# Editing a nanobody against a FeoA-like domain

The target is the ferrous iron transporter FeoA-like domain-containing protein from Candidatus Izimaplasma.

Target sequence: MNITDLNKFDKAVIVAFNGIGKEFRSRLMDMGIYENAHVVLLNKLSFGSLYLIEVDDIEICMRKADAIKIEVQK

Starting nanobody, numbered sequentially rather than by an antibody scheme: QVQLQESGGGLVQAGDSLRLSCTTSGSTFDLDIMGWFRQAPGEEREFGASIIVNEYAKYADSVKGRFTISRDNAKNTVYLQMNSLKAEDTAVYYCAAGNALGPEDENFYDYWGQGTQVTVSS

Predicted structure:
């Protein structure tokens, strides 16, 4: 499953990044987002085009196309 | 290219209200996040408030409950309503815009205005 499969306030753990571009991966690493990080889905915005998540007390907003590339496990 | 222009700053007394405006031009309809940052004399620029599209607002703890960010897409304008102003709110206020990621982190905002001075006398 990926981030887009979560419901609001679901908790999950990042297990893989699938098909992610180098620039986006670098920006995630700069924010401390990595495998085994704990995520919470805070909200789905703009009719499901934006995903607001929390990782280690940091709020991150990403587009659906990027959220699909982040594999998670509940 | 996006250009941002702040307005509405000025000199007010403690307890007063003030509304800042930020008008955007260029390809601004695609910007996911708009925000307000502030810099007091001799201090680093700090996060004030942000709004994701027109649906989710975030505030720094020091302004929460007193400031309200809003966005009017028809006018390409973001507002900061500042109520119950304190002397510690004295700063240059910068409007900023970016596409996704960290709404509180200035490094993820790609476009910045020139700033508008807000001075609160006690």
């Amino acid at each position: 499953m990926n981030i887009t499969d979560l419901n609001k306030f679901d908790k999950a753990v990042i297990v893989a990044f699938n098909g992610i571009g180098k620039e986006f991966r670098s920006r995630l690493m700069d924010m401390g987002i990595y495998e085994n990080a704990h995520v919470v889905l805070l909200n789905k915005l703009s009719f499901g085009s934006l995903y607001l998540i929390e990782v280690d007390d940091i709020e991150i907003c990403m587009r659906k196309a990027d959220a699909i590339k982040i594999e998670v496990q509940k | 290219q996006v250009q941002l222009q702040e307005s509405g700053g000025g000199l007010v007394q403690a307890g007063d209200s003030l509304r800042l405006s930020c008008t955007t031009s260029g390809s601004t309809f695609d910007l996911d996040i708009m925000g307000w940052f502030r810099q007091a004399p001799g201090e680093e620029r700090e996060f004030g408030a942000s709004i994701i599209v027109n649906e989710y607002a975030k505030y720094a703890d020091s302004v929460k409950g007193r400031f309200t960010i809003s966005r009017d897409n028809a006018k390409n304008t973001v507002y900061l309503q500042m109520n119950s102003l304190k002397a510690e709110d004295t700063a240059v206020y910068y409007c900023a815009a970016g596409n996704a990621l960290g709404p509180e982190d200035e490094n993820f905002y790609d476009y910045w205005g020139q700033g508008t001075q807000v001075t609160v006398s006690s």

All structures and binding outcomes here are computer predictions, not measurements.

## CDR3 and the target helix

What does G102K/F108W do? In the binder's CDR3, G102 only grazes target M31 and E59, while F108 rests against the target's helix residues R27 and M31.

Prediction: The mutant is expected to be a stronger binder and becomes the best design so far. Binder K102 lies against target M31 and I58, and W108 against target D30 and M31. Added packing at 102 may help, though neither edit is tested alone.

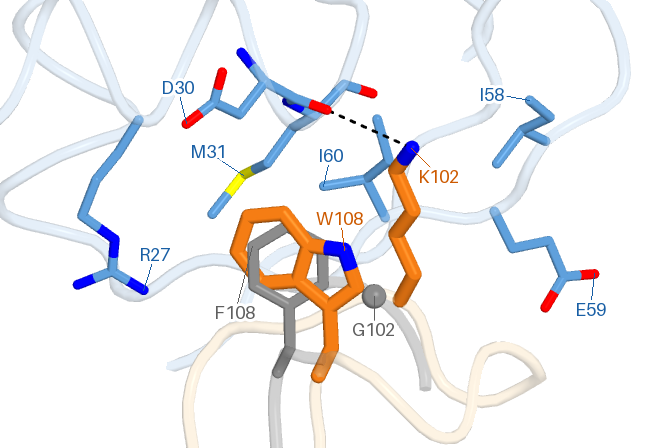
G102K/F108W near target D30, M31 and I58, with old side chains gray, new ones orange and target residues blue. Dashes in these pictures mark polar contacts in a single prediction; a bond that most other predictions lack is treated as absent in the text.

How does L101F/K102E fare? Binder L101 shares a backbone hydrogen bond with target C61, and K102 touches target M31 and I58.

Prediction: It scores below the best design so far. F101 keeps the bond and meets target F24, R27, L28, M31 and I60, while E102 retains lysine's partners. Binder W108 loses target M31, so the new ring may crowd its neighbors, although the charge reversal could also matter.

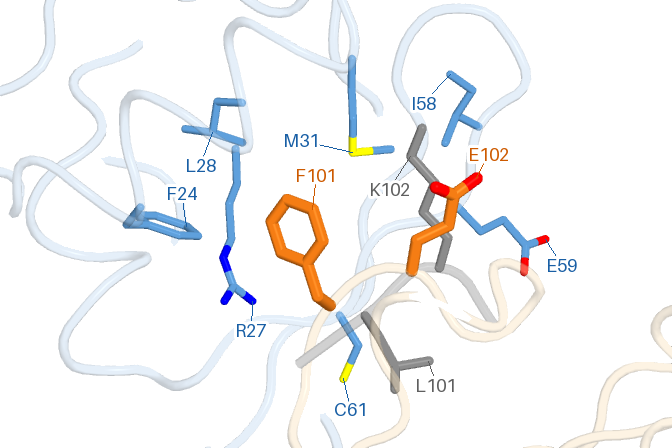
L101F/K102E among target F24, R27, L28, M31, I58 and C61.

## CDR1 and CDR3 around target R63

What follows from D30Y/D32A in CDR1? Binder D30 brushes target R63, while D32 forms a salt bridge with that arginine and contacts target L50.

Prediction: A large predicted loss. The nanobody can no longer be placed reliably on the target. Removing the salt bridge is a plausible cause, but so is adding a bulky tyrosine.

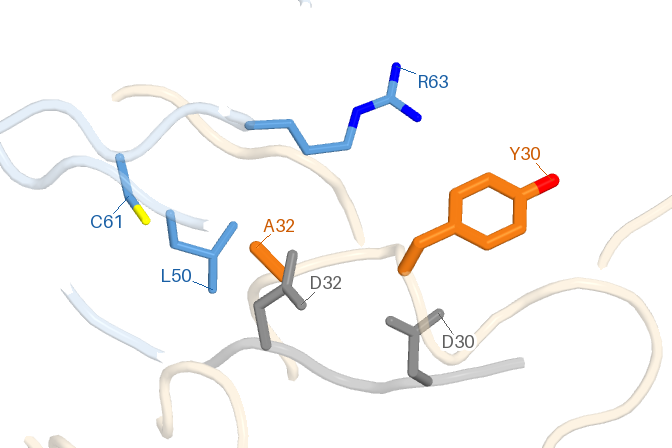
D30Y/D32A beside target L50, C61 and R63.

What about D30S/W108A? The binder's D30 has only slight contact with target R63, and its W108 leans on the target's own D30 and M31.

Prediction: The predicted effect is negative. S30 still only skims target R63, and A108 has no lasting partner, although binder A100 gains contact with target C61. Lost helix contact may be responsible, but the two edits cannot be separated.

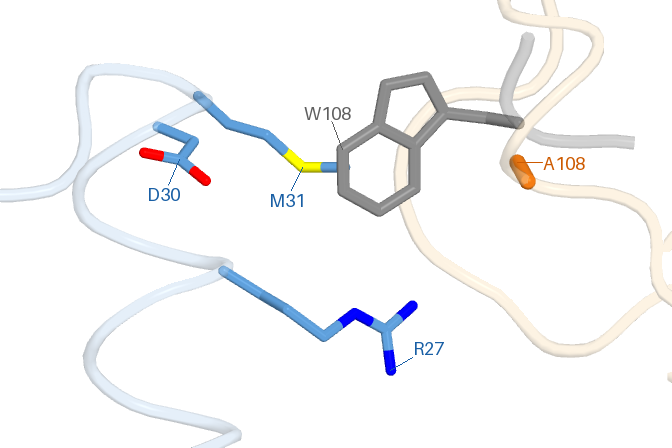
W108A opposite target R27, D30 and M31.

How does A100N/K102N compare? Binder A100 sits loosely among target R27, M31, C61, M62 and R63, while K102 lies along target M31 and I58.

Prediction: The pair is predicted to be beneficial and is carried forward. N100 touches target F24 and hydrogen-bonds to target D66, to the R63 backbone and, through its own backbone, to R27. N102 meets target I58 and E59. Target R27 also gains a backbone hydrogen bond from binder N99 and a salt bridge from binder D110. Asparagine's amide can both donate and accept hydrogen bonds, which probably suits the polar groups around position 100.

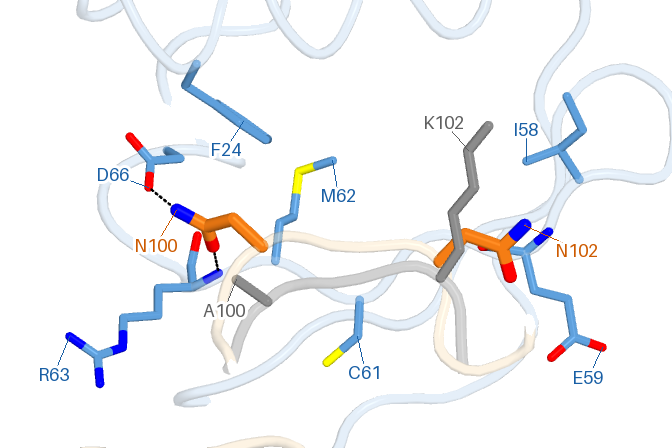
A100N/K102N with target F24, I58, E59, R63 and D66.

## Along the target strands

What happens with L101A/P103L? Binder L101 pairs its backbone with target C61, and P103 hardly reaches target E59.

Prediction: This mutant is expected to be a weaker binder. A101 keeps the pairing, and L103 adds a backbone bond to target E59. Binder D30 gains a salt bridge to target R63, and W108 reaches target F24 and L28. However, binder I52, Y56 and N99 lose contacts with target L52, L45 and R27, respectively, suggesting an unfavorable shift in fit.

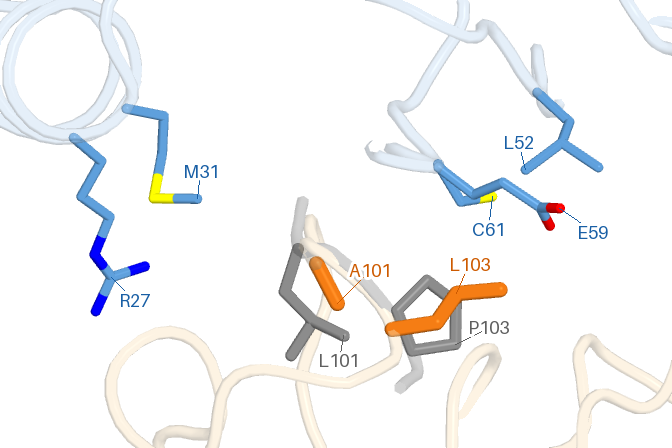
L101A/P103L near target R27, M31, L52, E59 and C61.

What is the effect of D32S/Y56P? Binder D32 contacts target L50 and pairs with the charge of R63, while Y56 in CDR2 covers target L45 and L52.

Prediction: The edits are predicted to be strongly deleterious, leaving no dependable model of the complex. Serine lacks the charge, and proline removes the ring while constraining the backbone. Either could account for the result.

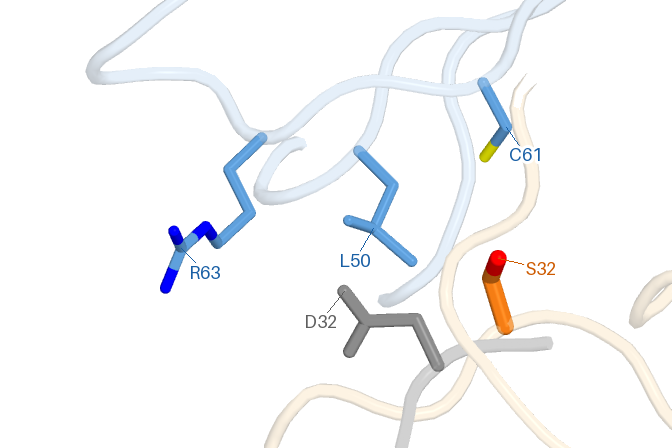
D32S beside target L50, C61 and R63.

What does L101A do alone, at the binder residue whose backbone bonds to target C61?

Prediction: It scores below the best design so far. The bond survives, and binder P103 settles against target E59. As with L101A/P103L, binder W108 reaches target F24 and L28 while binder I52, Y56 and N99 lose contacts. Leucine's bulk may therefore help seat the loop in this design.

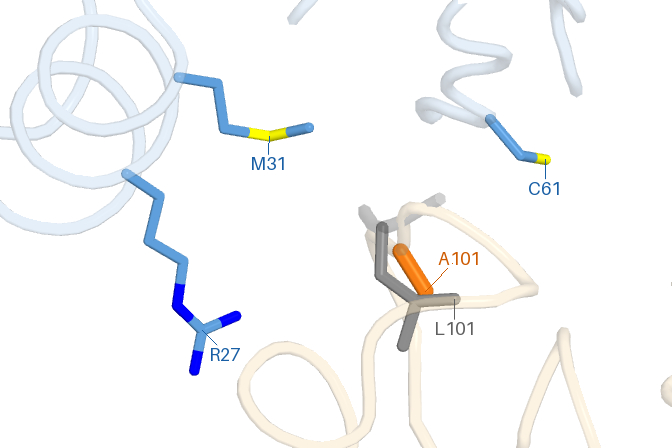
L101A with target R27, M31 and C61.

How does D30S/P103L turn out? The backbone of binder D30 now hydrogen-bonds to target R63, while P103 makes only glancing contact with target E59.

Prediction: A predicted gain, and both edits stay. S30 keeps the backbone bond and adds another hydrogen bond to target R63. L103 rests against target E59 and pairs with its backbone. Binder N102 gains target M31, while binder N99 loses its bond to target R27. Unlike proline, leucine has a backbone NH to offer the strand, which may help, as may the loss of a close like-charge approach between binder E104 and target E59.

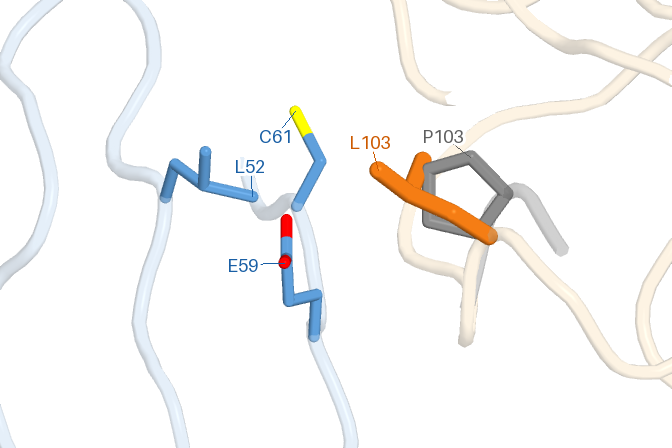
P103L alongside target L52, E59 and C61.

## Between the target helix and strands

What comes of E55M/L101W? Binder E55 touches target L45 and hydrogen-bonds to the backbone of target S46, while L101 pairs with target C61.

Prediction: The predicted effect is strongly negative, and no trustworthy placement emerges. Methionine cannot reproduce glutamate's hydrogen bonding, and tryptophan may be too large for its site.

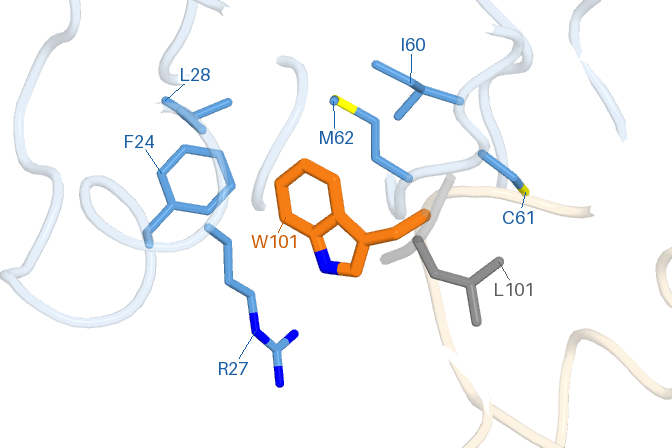
L101W among target F24, R27, L28, I60, C61 and M62.

And L101F/W108L? Binder L101 has its backbone bond to target C61. W108 lies against target R27 and M31, and its backbone bonds to that arginine.

Prediction: The mutant is expected to be a much weaker binder. F101 keeps its bond and contacts target F24, R27, L28, M31, I60 and M62, but L108 retains only target M31. Binder S30, I52 and Y56 also lose contacts. The ring may wedge into this largely nonpolar patch at the expense of the wider fit.

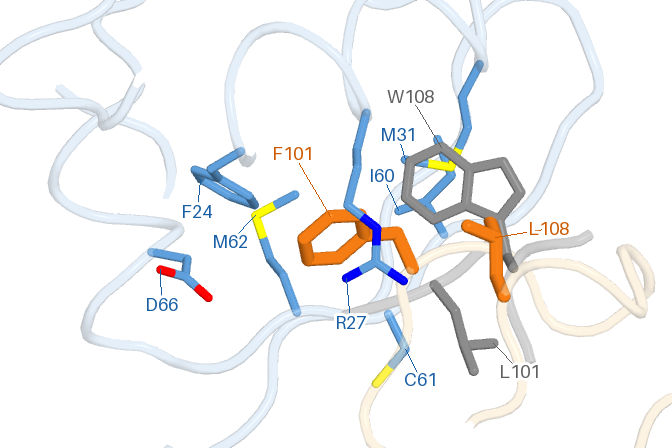
L101F/W108L near target F24, R27, M31, I60 and M62.

Where does N100Y/L103F land? Binder N100 touches target F24 and hydrogen-bonds to target D66 and the R63 backbone. L103 contacts target E59 and bonds to its backbone.

Prediction: It scores far below the best design so far. Y100 touches target F24, and F103 touches target L52 and E59, but the hydrogen bonds at both positions disappear. Binder I52, Y56 and K58 lose packing too. Aromatic bulk seems a poor substitute for well-aligned polar contacts here.

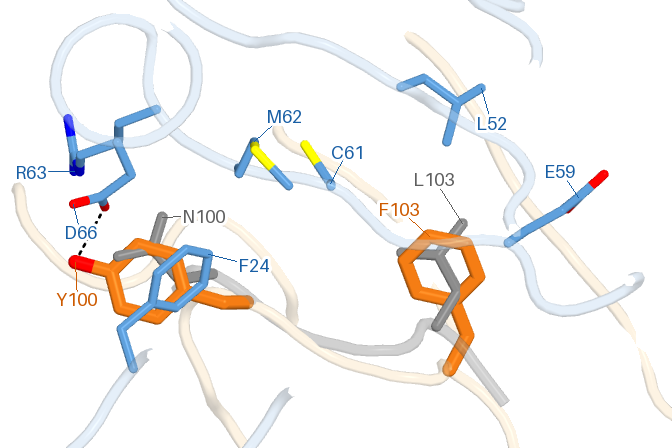
N100Y/L103F with target F24, L52, E59, R63 and D66.

What does L101K/L103Y bring? These binder leucines pair with the target backbone at C61 and E59, respectively.

Prediction: A large predicted loss, with the bound arrangement left uncertain. Placing lysine's charge near nonpolar residues and target R27 could be costly, and tyrosine might disturb the strand pairing.

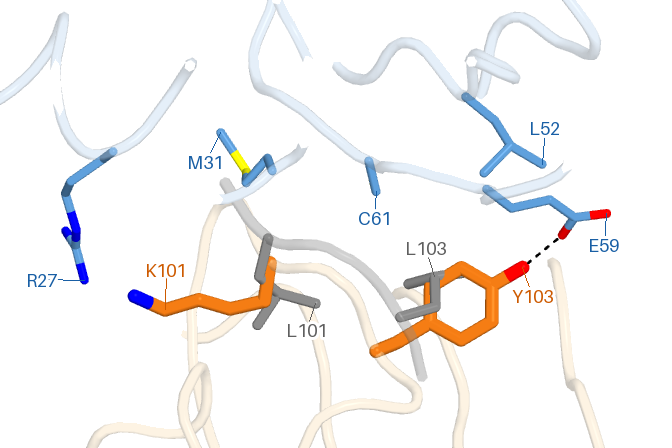
L101K/L103Y near target R27, M31, L52, E59 and C61.

How does L101A behave now that the binder carries S30 and L103? L101 still bonds to the backbone of target C61.

Prediction: Here it is predicted to be strongly deleterious. A101 preserves the bond, and binder N100 and W108 gain target M62 and I60, respectively. Binder S30 loses a hydrogen bond to target R63, and binder Y56 leaves target L45. These distant changes again suggest that leucine helps position the nanobody.

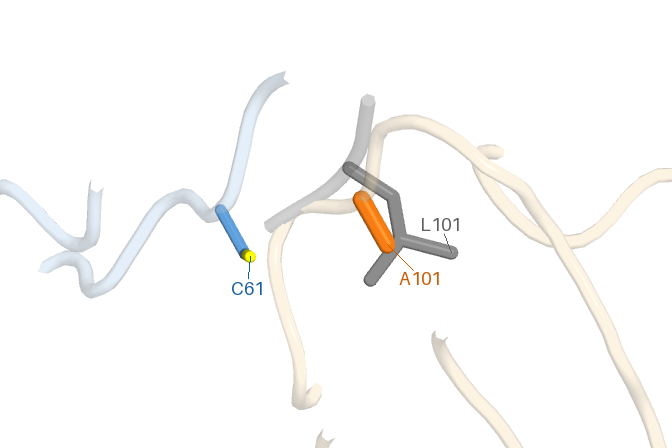
L101A next to target C61.

What about W108S alone? Binder W108 covers target R27 and M31, with a backbone hydrogen bond to the former.

Prediction: The mutant scores above the best design so far and replaces it. S108 keeps both the bond to target R27 and contact with M31, so a large ring appears unnecessary. Binder Y56 loses target L45 here too, making that loss a doubtful explanation for earlier setbacks. The contacts do not explain the gain.

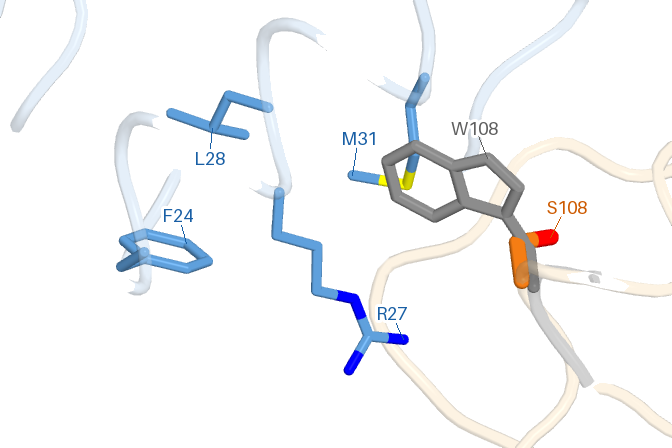
W108S opposite target F24, R27, L28 and M31.

## Around target E59 and R63

How does D32L/K58Y fare? Binder D32 touches target L50 and forms a salt bridge with target R63, while K58 lies against target E59 and forms another.

Prediction: It is expected to be a far weaker binder, and its position on the target is unresolved. Losing both charge pairs is the likely reason, though each edit's share is unknown.

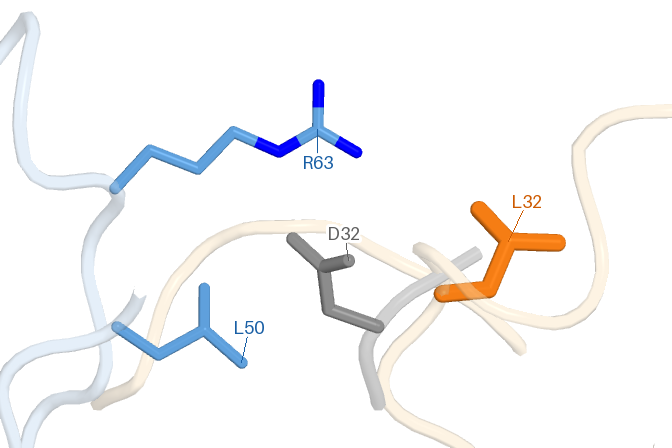
D32L near target L50 and R63, with the mutant laid onto the earlier design's pose.

What results from N99S/L101A? Binder N99 rests on target R63 and bonds through its backbone to target R27, while L101 pairs with target C61.

Prediction: The pair is predicted to be about neutral and is not kept. S99 retains only target R63, and A101 keeps its bond. Binder N100 and N102 gain contacts with target M31, while binder S30 and D32 lose their polar links to target R63. Since L101A alone scores lower in earlier designs, serine at 99 or 108 may compensate, but this remains untested.

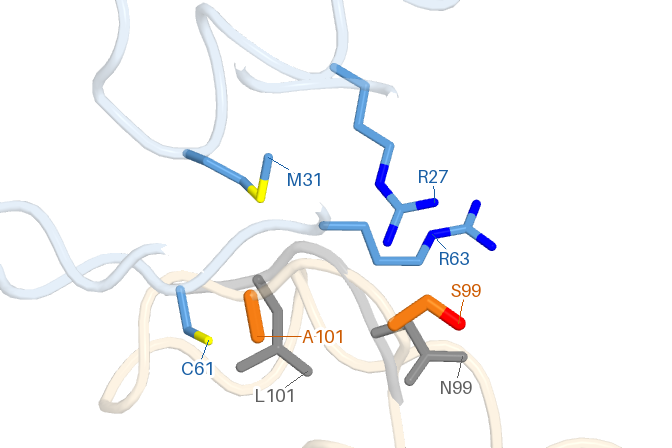
N99S/L101A with target R27, M31, C61 and R63.

## The whole interface

The best design overall carries D30S/A100N/G102N/P103L/F108S. It is expected to be a much stronger binder than the starting nanobody, and its interface is modelled with confidence.

Final sequence: QVQLQESGGGLVQAGDSLRLSCTTSGSTFSLDIMGWFRQAPGEEREFGASIIVNEYAKYADSVKGRFTISRDNAKNTVYLQMNSLKAEDTAVYYCAAGNNLNLEDENSYDYWGQGTQVTVSS

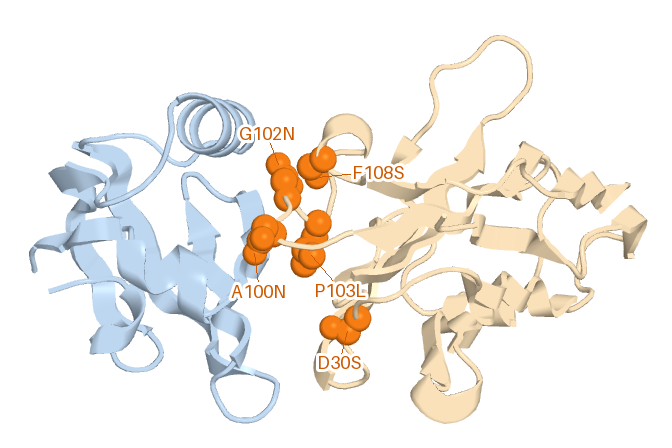
The final complex, with the target pale blue, the binder pale orange and side chains that differ from the start as orange spheres.

The predictions favor a CDR3 that pairs its backbone with the target strand at C61 and E59, using leucines at binder positions 101 and 103. They also favor asparagine at 100 for hydrogen bonds to target R63 and D66, alongside asparagine at 102 against target M31 and I58. At the target helix, binder 108 needs only serine to reach R27 and M31, while binder D110 supplies a salt bridge to R27.

Outside CDR3, the favored design holds target R63 with a small polar S30 and an acidic D32, and target E59 with a basic K58. Binder I52, E55 and Y56 cover the nonpolar patch at target L45 and L52.

The predictions argue against aromatic residues at binder 100, 101 and 103, lysine or usually alanine at 101, and removal of the charge at 32. Most of these warnings come from paired edits, so they point to likely risks without isolating the cause.